# Side-chain chemistry at a nanobody interface with FlgA

A surface that mixes acidic, basic and aliphatic side chains poses an awkward problem: a binder must cover the nonpolar patches while leaving the neighbouring charges paired or solvated. The site examined here, on the flagellar P-ring formation protein FlgA (C-terminal domain-containing) of Leptospira interrogans, was such a surface. All structures and changes in binding were computed, and none was measured.

Target sequence: MHIDWTIKDSKHEKVLSTFRIFSKGRDFIPEAVVRSVSKILASIPPSGSVLKVKDEDLIVNVGALDGLKKGSKIQIYNSSGKSGEATIEEIDYFLSRAVPDNGINGLKTISEGDRIFWKR

Starting nanobody: EVQLVESGGGVVQPGGSLRLSCAASGFAIKDVATYWYRQAAGIERELIATIYPSAKIVYVDSVKGRFTISRDNSENTMYLQMNSLRAEDTGLYYCARSGNFISDYKYWGQGTLVTVSS

Each mutant was compared with its parent, the best design up to that point. Residues were numbered sequentially along each chain, without an antibody numbering scheme.

## 1. Ala33Arg + Asp104Trp

The backbone of CDR1 Ala33 hydrogen-bonded to target Glu90, and CDR3 Asp104 formed a salt bridge with target Lys52. With both swapped, computed binding went down. The mutant could not be placed reliably; added bulk or the lost salt bridge may have been responsible.

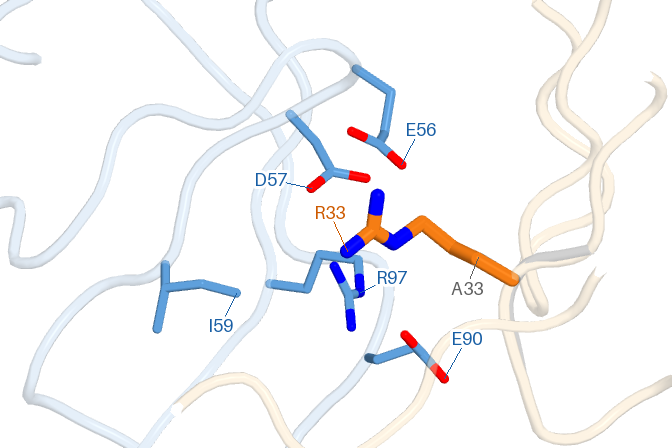
Ala33Arg laid onto the parent's pose, with the old side chain gray, the new one orange and target residues, including Glu90 and Arg97, blue. In every panel, a dashed line is a polar contact in that particular model; the text counts only contacts that most of the models share.

## 2. Asn100Glu

Asn100 in CDR3 only grazed target Lys54. Glutamate left computed binding about level, and the parent was retained. The new residue hydrogen-bonded to that lysine through its backbone, an interaction that needs no acidic side chain.

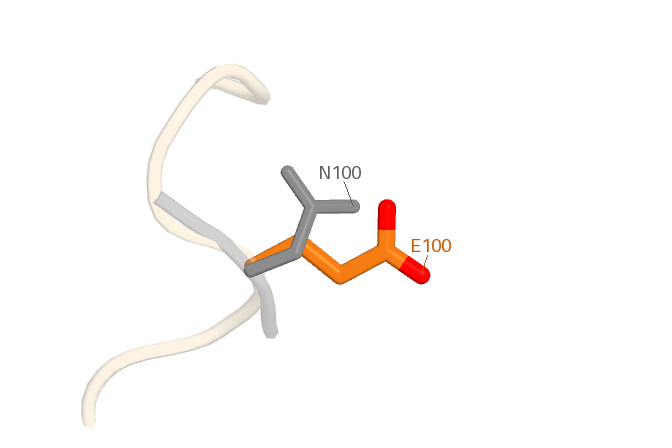
Asn100Glu, with no target residue near enough to draw.

## 3. Ser54Lys

In CDR2, Ser54 hydrogen-bonded to target Glu89. Computed binding fell with lysine, and no dependable pose emerged. Although its charge complemented the glutamate, lysine was perhaps too long to replace a close hydroxyl contact.

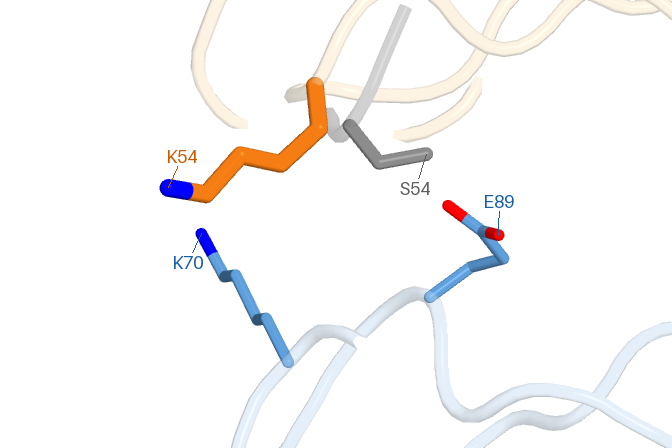
Ser54Lys beside target Lys70 and Glu89.

## 4. Phe101Trp

Phe101 in CDR3 lay against target Ile59, Glu90, Ile91, Leu95, Ser96 and Arg97. Tryptophan raised computed binding, and this mutant became the parent. Trp101 kept those contacts, reached target Asp92 and made a backbone hydrogen bond to target Lys54. The larger ring probably covered the patch more fully, although contacts also shifted around binder Tyr52 and Ser54.

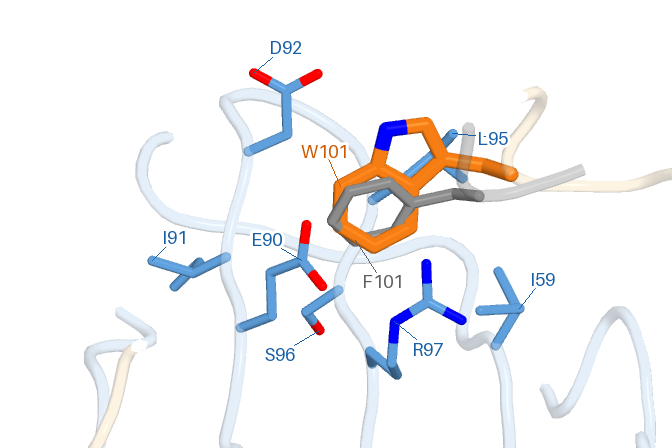
Phe101Trp among target Ile59, Glu90, Ile91, Asp92, Leu95, Ser96 and Arg97.

## 5. Lys56Arg + Trp101Phe

CDR2 Lys56 rested on target Glu89, while binder Trp101 covered the patch just described. The double swap lowered computed binding. Arg56 gained a salt bridge to target Asp101 and hydrogen bonds to the nearby target backbone, but Phe101 lacked the ring's contact with target Arg97. Given the preceding mutant, losing tryptophan probably outweighed anything arginine offered.

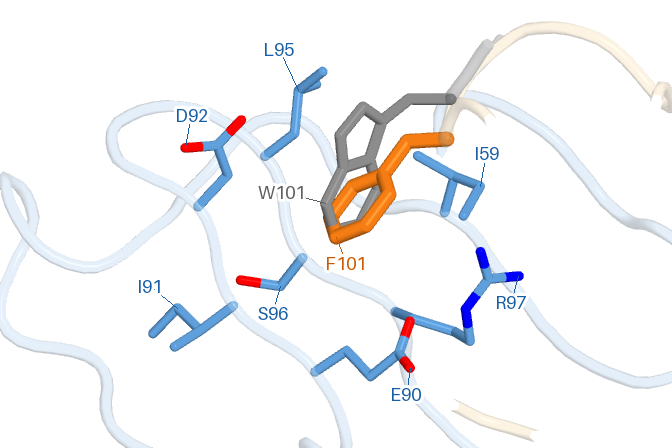
Trp101Phe with target residues including Ile59, Leu95 and Arg97.

## 6. Pro53Phe

Pro53 in CDR2 sat against target Glu90. Computed binding dropped sharply with phenylalanine, and the mutant's position was uncertain. The ring may have been too large for the space, or the loop may have needed proline's rigidity.

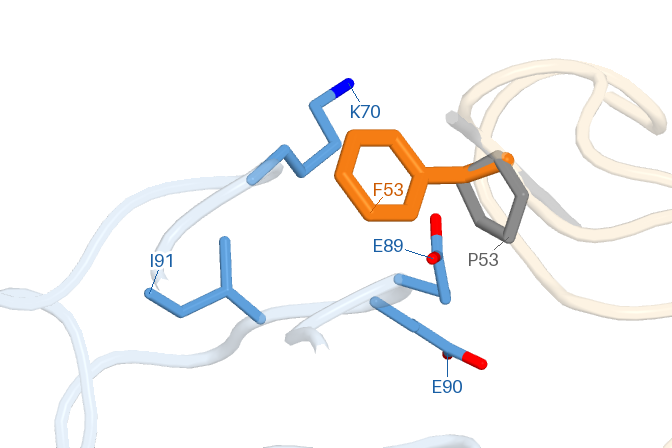
Pro53Phe laid onto the parent's pose, near target Lys70, Glu89, Glu90 and Ile91.

## 7. Ser98Lys

Ser98 in CDR3 hydrogen-bonded to target Arg97. Lysine sent computed binding far down. No trustworthy pose was obtained, but a long cationic side chain beside arginine would plausibly bring both repulsion and crowding.

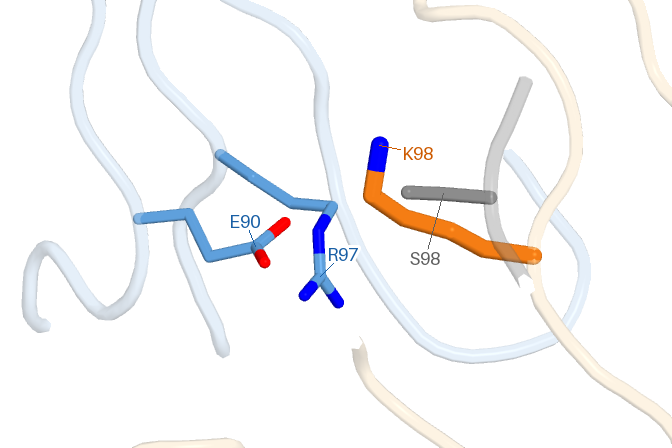
Ser98Lys near target Glu90 and Arg97.

## 8. Ser98Glu

The same serine, still bonded to target Arg97 in the parent, was next swapped for glutamate. Computed binding went up, and the swap was carried forward. Glu98 formed salt bridges with target Lys54 and Arg97, apparently outweighing its closeness to the like charge of target Glu90. The contrast with lysine suggested that the sign of the charge mattered here.

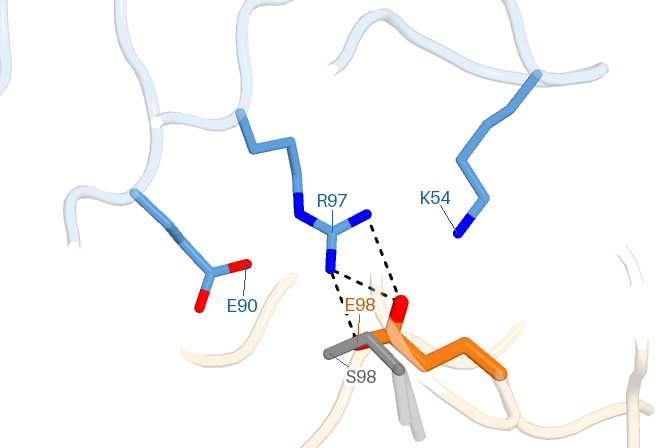
Ser98Glu with target Lys54, Glu90 and Arg97.

## 9. Tyr52Asp

CDR2 Tyr52 hydrogen-bonded to target Asp57 and also lay against target Glu89, Arg97 and Val99. A steep fall in computed binding followed the swap, with no reliable pose. Aspartate removed a broad aromatic surface and probably placed an unfavourable charge among the target's carboxylates.

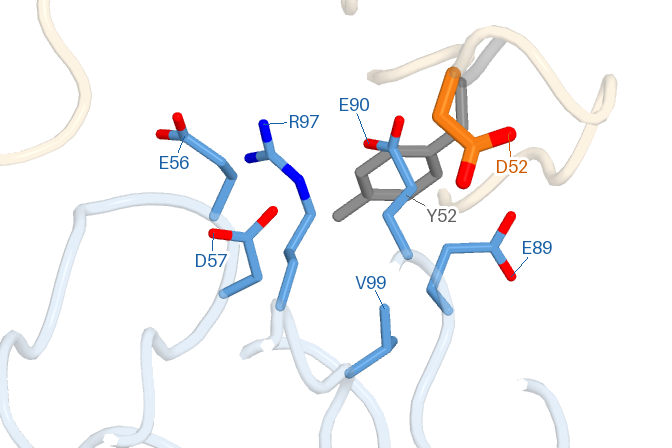
Tyr52Asp laid onto the parent's pose, with target residues including Asp57, Glu89, Arg97 and Val99.

## 10. Lys30Ser

Lys30 in CDR1 had no persistent contact with the target. Computed binding hardly moved with serine, so the parent stood. Serine found no partner either, consistent with a position outside the interface.

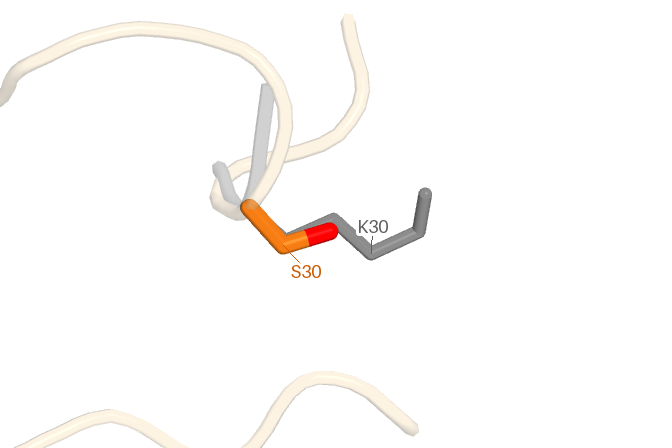
Lys30Ser, with no target residue within drawing range.

## 11. Tyr59Phe

Tyr59 in CDR2 brushed target Ile104. Removing its hydroxyl made little difference to computed binding, and the swap was not kept. Phenylalanine made the same marginal contact, suggesting that the hydroxyl contributed little.

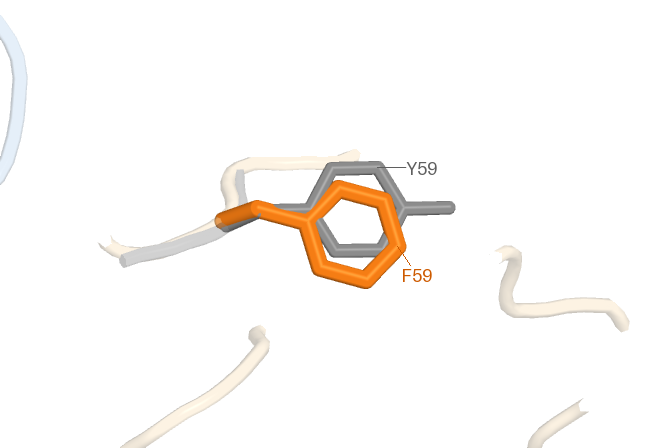
Tyr59Phe, with no target residue close enough to show.

## 12. Ile102Val

CDR3 Ile102 leaned on target Leu51. With valine, computed binding was essentially unchanged, and isoleucine stayed. The shorter side chain only skimmed target Leu51, Lys52, Ile59 and Leu95, so the original packing was probably of minor value.

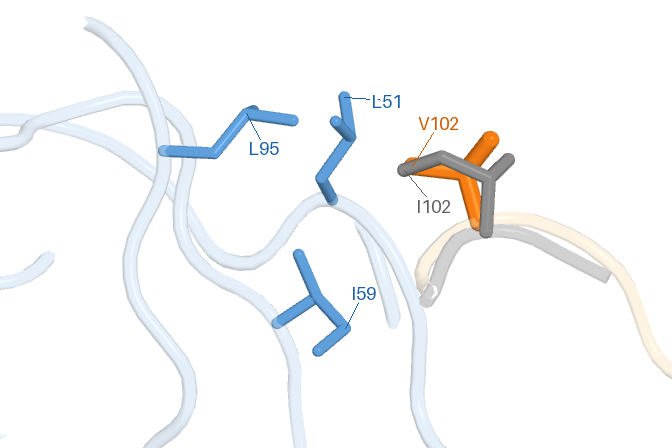
Ile102Val near target Leu51, Ile59 and Leu95.

## 13. Thr50His

Thr50 in CDR2 made only glancing contact with target Glu56. Computed binding went down steeply with histidine. The ring pressed against that glutamate, which now also lay close to binder Glu98. Crowding and repulsion between the acids may have cost more than the added contact supplied.

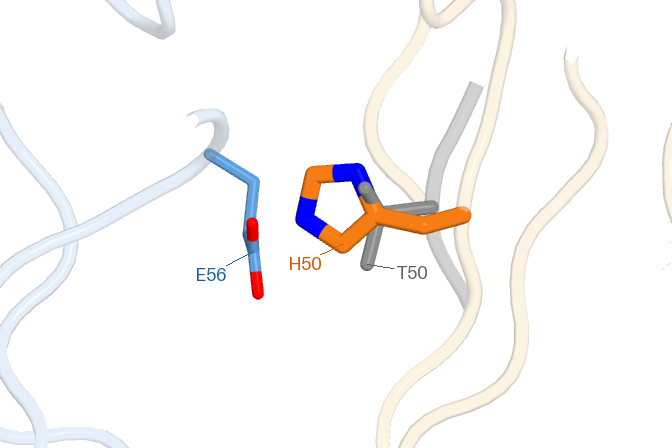
Thr50His beside target Glu56.

## 14. Val58Trp

CDR2 Val58 made a nonpolar contact with target Ile104. Tryptophan caused a large drop in computed binding. It touched both Gly103 and Ile104 on the target, but binder Tyr37 lost its hydrogen bond to target Asp55, and binder Tyr52 its packing against target Glu89. The bulky ring may have disturbed the fit elsewhere.

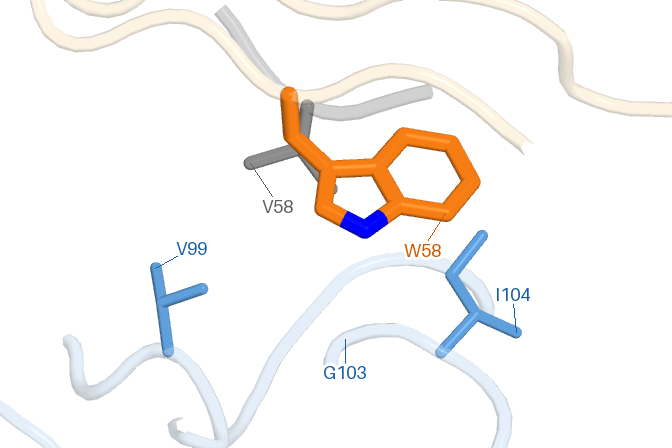
Val58Trp with target Val99, Gly103 and Ile104.

## 15. Ile57Thr + Gly99Glu

Neither Ile57 in CDR2 nor Gly99 in CDR3 touched the target consistently. Computed binding rose, and both swaps entered the parent. The new residues also lacked lasting contacts, so direct interactions did not explain the gain, and neither swap could be credited alone. Elsewhere, binder Tyr35 gained a hydrogen bond to target Arg97 while binder Pro53 lost contact with target Glu90, among other shifts that hinted at altered loop positions.

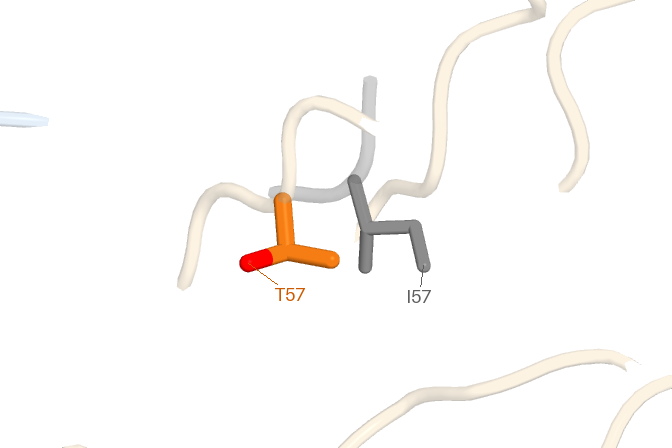
Ile57Thr, with no target residue near enough to appear.

## 16. Ser54Gln

Binder Ser54 still hydrogen-bonded to target Glu89 in the new parent. Glutamine took computed binding down. It lay against target Lys70 instead, and binder Tyr35 lost its hydrogen bonds to target Glu56 and Arg97. As with lysine, a longer side chain seemed unable to reproduce serine's geometry.

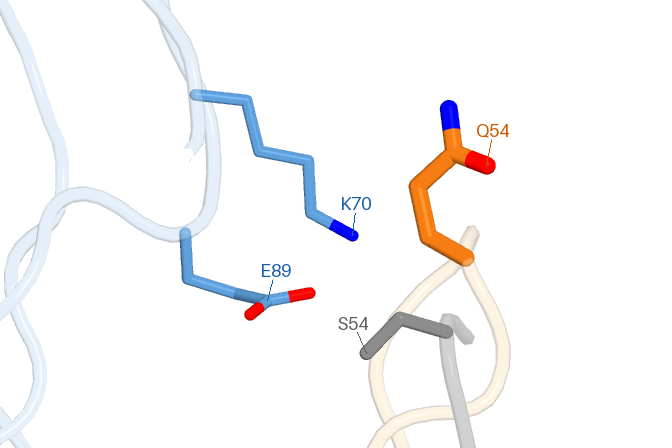
Ser54Gln near target Lys70 and Glu89.

## The resulting design and the preferences of the site

The best design carried Ile57Thr + Ser98Glu + Gly99Glu + Phe101Trp. Its computed binding was far above that of the starting nanobody, and its interface was predicted with confidence.

Final nanobody: EVQLVESGGGVVQPGGSLRLSCAASGFAIKDVATYWYRQAAGIERELIATIYPSAKTVYVDSVKGRFTISRDNSENTMYLQMNSLRAEDTGLYYCAREENWISDYKYWGQGTLVTVSS

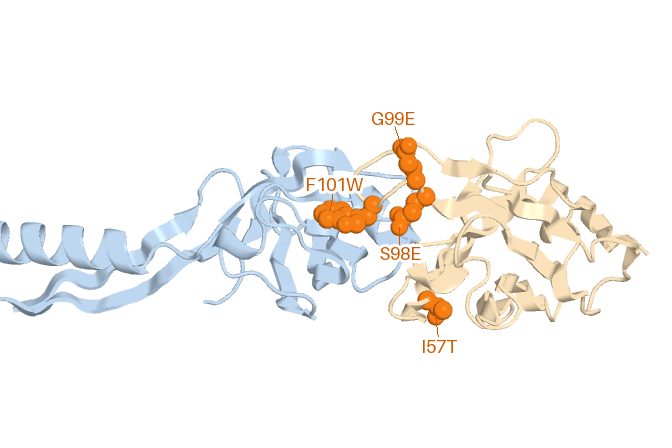
The final complex, with the target pale blue, the binder pale orange and side chains that differ from the start as orange spheres.

The predictions favoured an interface built on aromatic binder residues: Trp101 over the target patch around Ile59 and Leu95, and Tyr52 between target Asp57 and Val99. Matched charges surrounded them, with binder Glu98, Asp104 and Lys106 paired to target Arg97, Lys52 and Glu56, respectively. Binder Tyr35 and the framework residues Tyr37, Leu47 and Asp61 added hydrogen bonds and packing, although these, like Lys106, were never varied.

In CDR2, the predictions preferred compact residues at Thr50, Pro53, Ser54 and Val58, with the serine bonded to target Glu89. Binder Thr57 and Glu99 were supported only as a pair, while positions 30, 59, 100 and 102 tolerated the swaps tried. The changes to avoid, on this computed evidence, were added bulk at the compact CDR2 positions, a positive charge facing target Arg97, and an acid in place of binder Tyr52.